Reading a nanobody interface with acylphosphatase

The target was acylphosphatase (acyP) from Lacticaseibacillus paracasei, a small enzyme that hydrolyzes acyl phosphates. The site consisted of a glycine-rich loop, the helix after it and a few nearby surface residues. The binder was a nanobody, numbered here sequentially along its chain, as is the target.

Target sequence: MVKLAKQIVVRGRVQGVGFRWATKMIADNLDISGTIENRSDGSVFIQAAGEPLNLAKFVAKVKAGPNPYANVSTYEEQPLEDVPNFRGFQVTG

Starting nanobody: QVQLVESGGGVVQPGRSLRLSCAASGFTFSEYDMGWYRQAPGKQRELVASLSSSGGYTHYADSVKGRFTISRDNSKNTMYLQMNSLKPEDTAVYYCAKNFAYSEPGYGSDYWGQGTQVTVSS

Modelled complex:
């Protein structure tokens, strides 16, 4: 019922290692909606929305690295106060 | 149907070079991270090199860093592995893979090619 949303920036070994697709699998399993994209500075940008407990689980899995080859060295998040009407979790770029 | 076809393997002497190619079809190649993996007899498949969808970010295993170069040509749906200064330890079947499929049971042959044999021996 109540959904929270966050924007997230991760850095480290996060591009070129399947990070976005592994993260989408996690999001889909936890009913997290949003988007994920690679940025030109080497970071990965995520917008994620869902029920608070599931969103917390999603964040924990992202911080830990969503697959064995990803390594998250920095993690930053901010709340999204205007929650977009996401349709599922999509890889956008 | 996702198809990945590796080529360019062979038998070479130590110190020589080979260039592997991976021809991809059945998906939007330019949207996916791609990787080269290898598997020696009796060993687990390991990531050798990977490359972001745009080609701007790469990762290499420590054992090949400085000797191997991964690249892609999105206009030709092809990924490459330039292998220089080959060593007997590089002997393996080399696979290209779409994204992160190699480590998950649900990501079978649809995300892997058939492989190409590289043998480095004197």
């Amino acid at each position: 019922m109540v959904k929270l949303a966050k924007q997230i920036v991760v850095r480290g070994r996060v591009q070129g290692v399947g990070f976005r697709w592994a993260t989408k699998m996690i999001a889909d399993n936890l009913d997290i909606s949003g988007t994920i994209e690679n940025r030109s500075d080497g970071s990965v940008f995520i917008q994620a929305a869902g029920e608070p407990l599931n969103l917390a689980k999603f964040v924990a899995k992202v911080k830990a690295g969503p697959n064995p080859y990803a390594n998250v060295s920095t993690y930053e998040e901010q709340p999204l106060e205007d929650v977009p009407n996401f349709r599922g979790f999509q890889v956008t770029g | 149907q996702v198809q990945l076809v590796e080529s360019g393997g062979g038998v070479v002497q130590p110190g020589r070079s080979l260039r592997l190619s991976c021809a991809a079809s059945g998906f939007t190649f330019s949207e996916y991270d791609m990787g080269w993996y290898r598997q020696a007899p009796g060993k687990q498949r390991e990531l050798v090199a990977s490359l972001s969808s745009s080609g701007g970010y790469t990762h290499y295993a420590d054992s090949v860093k400085g000797r191997f170069t991964i690249s892609r040509d999105n206009s030709k749906n092809t990924m490459y592995l330039q292998m220089n200064s080959l060593k007997p330890e590089d002997t393996a079947v080399y696979y290209c893979a779409k994204n992160f499929a190699y480590s998950e049971p649900g990501y079978g042959s649809d995300y892997w090619g058939q492989g190409t044999q590289v043998t480095v021996s004197s």

In the starting model, nanobody Asp33 sat against the target loop at Gly16, Val17 and Gly18. The target helix presented Arg20, Trp21 and Met25 to the binding loops (CDRs), while target Tyr69 rested on framework Leu47. Each round modified the current lead, meaning the best design up to that point. All structures were computed, so every effect on binding is a prediction and not a measurement.

Round 1 tried Y107I in CDR3, where the tyrosine lay against target Met25. Predicted binding was essentially unchanged, and the starting design remained the lead. Isoleucine also reached Met25, suggesting that either hydrophobic side chain could serve. Elsewhere, nanobody Asn99 and Tyr102 gained packing on the glycine-rich loop, while Asp33 lost its hydrogen bond to target Val17.

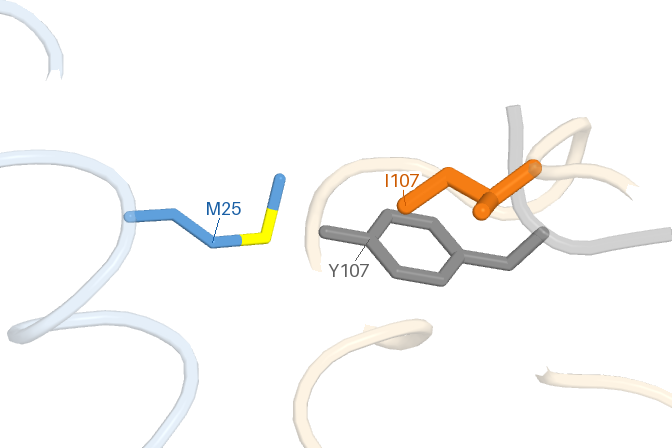
Y107I beside target Met25, with the old side chain in gray, the new one in orange and the target's residues in blue. The close-ups each come from a single predicted structure, whose polar contacts are dashed; the text goes by what most predictions agree on, which may be fewer bonds.

Round 2 made D33T in CDR1. The aspartate had hydrogen-bonded to the backbone of target Gly16, Val17 and Gly18 and formed a salt bridge with Arg20. The calculation disfavored the substitution, and it was dropped. The nanobody could no longer be placed reliably, probably because a neutral threonine could not replace a carboxylate that served both the loop and the arginine.

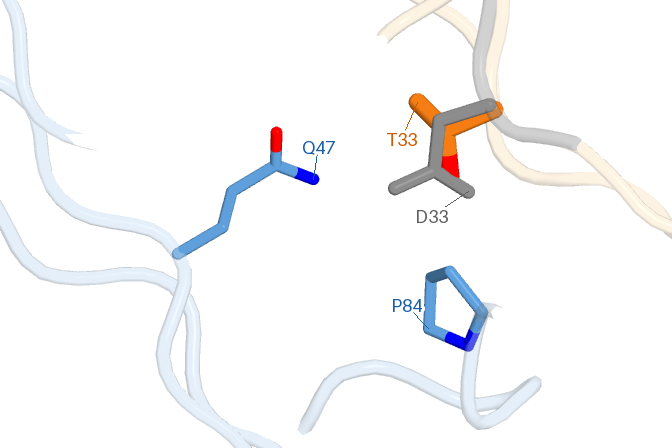
D33T, with the old binder laid onto the new pose and target Gln47 and Pro84 drawn.

In round 3, S53D replaced a CDR2 serine that hydrogen-bonded to target Arg20. It was predicted to stabilize the complex and became part of the current lead. Asp53 formed a salt bridge with the same arginine, so the gain likely came from adding charge attraction to an existing polar contact.

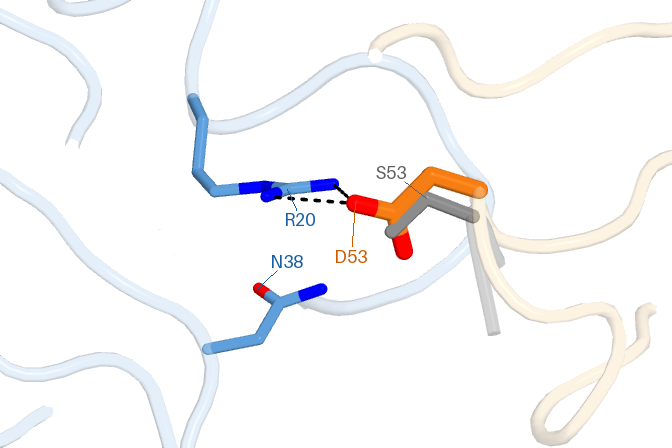
S53D with target Arg20 and Asn38.

Round 4 tested N99E in CDR3. Asn99 had touched target Trp21 at the start but had no consistent partner in the current lead. Predicted binding was probably reduced, and the lead stood. Glu99 packed against Trp21, and nanobody Glu31, Ser52 and Asp53 added contacts with target Arg20 or Gln15, none of which explained a decline.

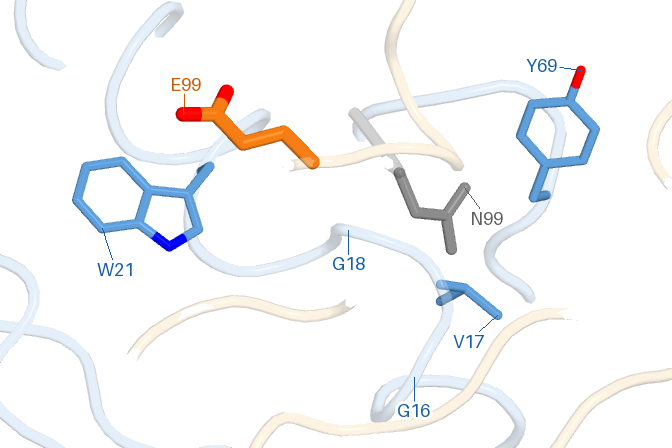
N99E with target Gly16, Val17, Gly18, Trp21 and Tyr69.

Round 5 changed the same unengaged asparagine with N99V. This variant was expected to be a far weaker binder and was set aside. Its model gave no dependable binding arrangement, leaving no contacts from which to infer a cause.

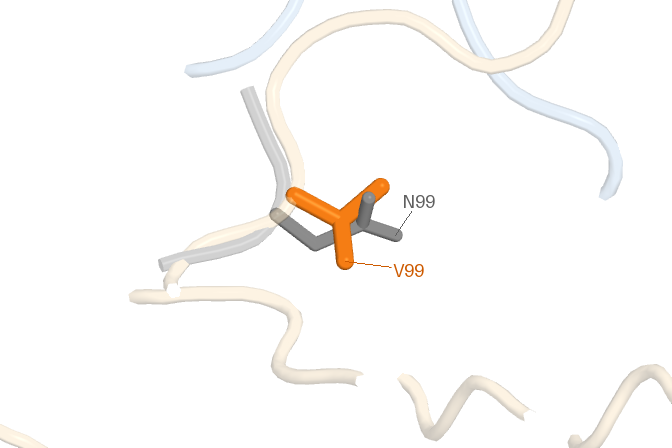
N99V, with the old binder laid onto the new pose and no target residue near enough to draw.

Round 6 tried N99I, again replacing an asparagine with no regular target contact. Predicted binding stayed about the same, so the lead kept Asn99. Ile99 packed against target Val17, Gly18 and Tyr69, and other CDR3 residues gained hydrogen bonds to target Asn67, Tyr69 and the Met25 backbone. The contacts did not explain why this brought no benefit, or why isoleucine fared so differently from the similar valine.

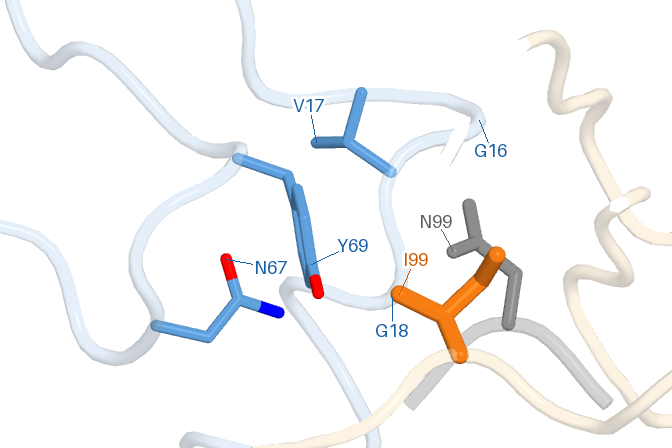
N99I with target Gly16, Val17, Gly18, Asn67 and Tyr69.

In round 7, Y32F removed the hydroxyl from a CDR1 tyrosine that leaned on target Trp21. The calculation strongly disfavored it, and the tyrosine stayed. No trustworthy pose emerged. Phenylalanine retains the ring, so packing alone did not account for the result; the hydroxyl may have helped to organize the nanobody's own loops.

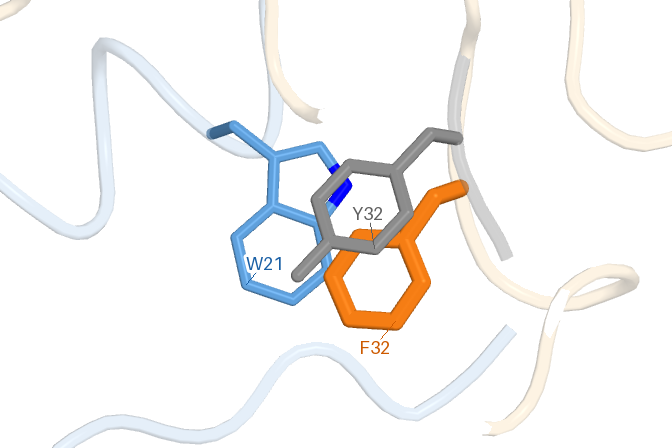
Y32F beside target Trp21.

Round 8 returned to Asn99, still without a stable partner on the target, with N99D. Predicted binding improved, and the current lead now carried S53D+N99D. Asp99 made no lasting contact in this model either, so the reason was unclear. Negative charge alone seemed insufficient, given the glutamate result, but the shorter acid may have suited the shape of CDR3.

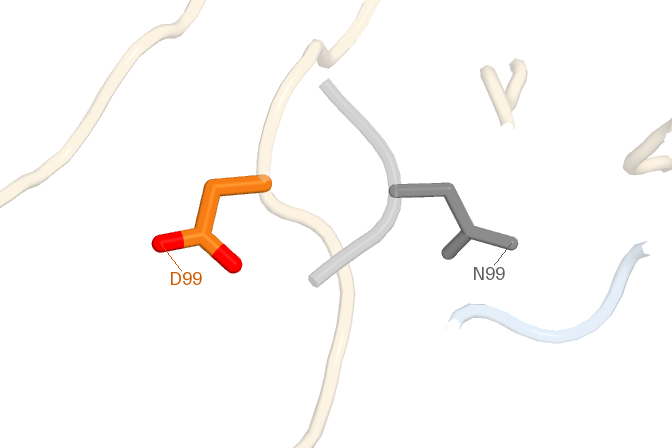
N99D, with the old binder laid onto the new pose and no target residue near enough to draw.

Round 9 used D33E to lengthen the acid that engaged the target's glycine-rich loop and Arg20. The substitution was predicted to destabilize the complex greatly and was not kept. Glu33 preserved the backbone hydrogen bonds and salt bridge and even bonded to target Asn38, but it lost packing on Gly18. CDR3 gained some packing, while nanobody Lys65 came near the likewise positive target Arg13. The extra length may have shifted the binder into a poorer fit.

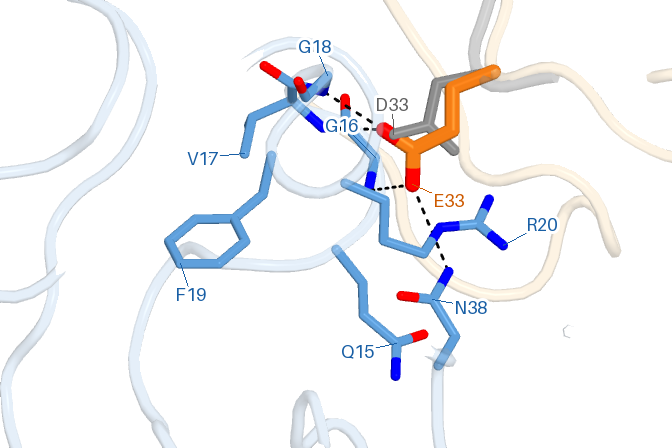
D33E with target Gln15 through Arg20 and Asn38.

Round 10 combined F100L+A101L in CDR3. In the current lead, Phe100 rested on target Val17 and Gly18, and Ala101 only grazed target Asn67. The pair was favored by the calculation and carried forward. Leu100 packed against target Val17 and Tyr69, and the Leu101 backbone hydrogen-bonded to Tyr69. Nanobody Tyr37 also gained a hydrogen bond to Tyr69, while His59 bonded to the target's Gln15 backbone and touched Gly16. A better fit around Tyr69 was a plausible cause, though neither substitution could be credited alone.

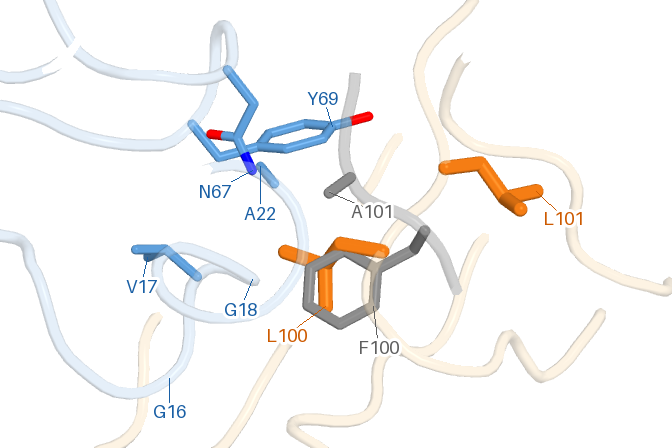
F100L+A101L with target Gly16, Val17, Gly18, Ala22, Asn67 and Tyr69.

Round 11 introduced L51R at a CDR2 position that just brushed target Gly16. Predicted binding was sharply reduced, and the leucine was retained. The model settled on no convincing pose. This position usually points into a nanobody's core, so a long, charged side chain may have disturbed the support beneath CDR2.

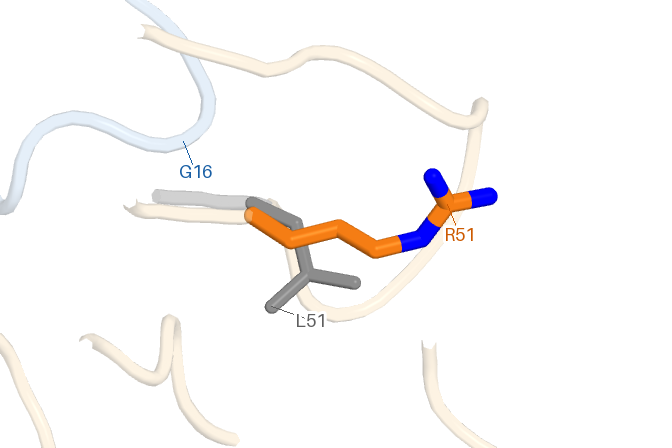
L51R near target Gly16.

Round 12 paired S52D+L101A. Ser52 in CDR2 had packed against target Gln15, and Leu101 had made its backbone bond to target Tyr69. The result was expected to be a much weaker binder, leaving the lead as it was. Its placement was too uncertain to read contacts from. Another acid near nanobody Asp33 and Asp53 may have been unwelcome, or the leucine may have been missed, but the effects could not be separated.

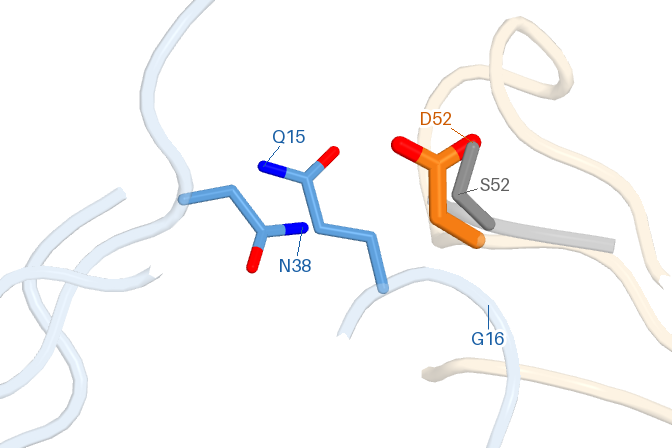
S52D with target Gln15, Gly16 and Asn38.

In round 13, G106Y replaced a CDR3 glycine that had no persistent contact with the target. The calculation disfavored it, and it went no further. Tyr106 reached target Met25, but nanobody His59 lost its hold on target Gln15, Gly16 and Val17. The new packing apparently came at the expense of more useful contacts.

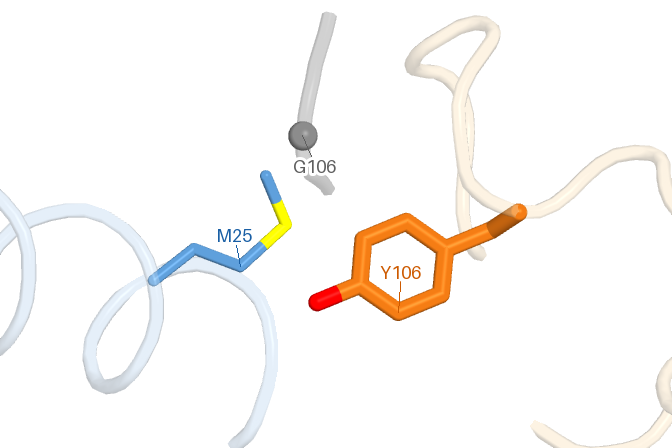
G106Y, with the old binder laid onto the new pose and target Met25 drawn.

Round 14 tested H59A+L101A. His59 in CDR2 had lain against target Arg13, Gly16 and Val17 and hydrogen-bonded to the Gln15 backbone, while Leu101 had bonded to target Tyr69. The pair was predicted to destabilize the complex severely and was discarded. Ala59 scarcely reached Arg13 and Val17, and Ala101 had no consistent contact. Nanobody Tyr37, Ser52 and Asp53 also lost interactions, although Asp99 and Leu100 gained some. Shortening both side chains probably loosened the interface, with each one's share unknown.

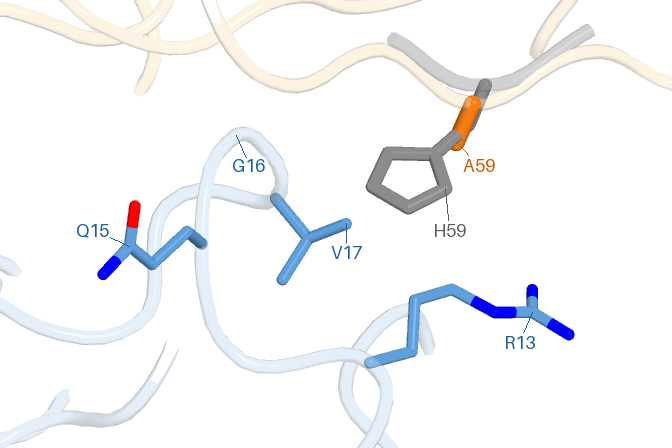
H59A with target Arg13, Gln15, Gly16 and Val17.

The best design overall was the lead from round 10, carrying S53D+N99D+F100L+A101L. It was expected to be a far stronger binder than the start, and its interface was modeled with confidence.

Final nanobody: QVQLVESGGGVVQPGRSLRLSCAASGFTFSEYDMGWYRQAPGKQRELVASLSDSGGYTHYADSVKGRFTISRDNSKNTMYLQMNSLKPEDTAVYYCAKDLLYSEPGYGSDYWGQGTQVTVSS

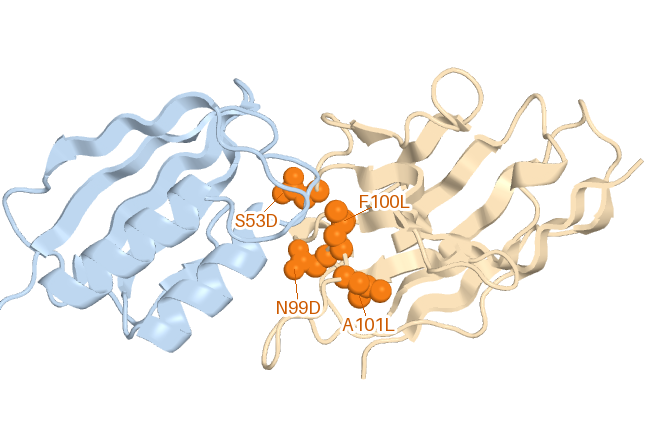
The whole final complex, with the target in pale blue, the nanobody in pale orange and the side chains that differ from the start as orange spheres.

Against this target, the predictions favored short acids on the binder: Asp33 to meet the glycine-rich loop's backbone and target Arg20, and Asp53 to pair with that same arginine. Aspartate was also the preferred residue tried at position 99, where it touched target Trp21 in the final model. Around these, the favored nanobody kept Tyr32 on target Trp21 and His59 along the loop, and met target Tyr69 with Leu100, the Leu101 backbone and framework Tyr37 and Leu47. Position 107 accepted either tyrosine or isoleucine against target Met25.

The predictions argued against a longer or neutral residue at binder position 33, phenylalanine at 32, arginine at 51, tyrosine at 106, and valine or probably glutamate at 99. They also disfavored L101A combined with either S52D or H59A. Extra contacts alone did not ensure better predicted binding, which seemed to depend more on side chains whose charge and length fitted the site without displacing their neighbors.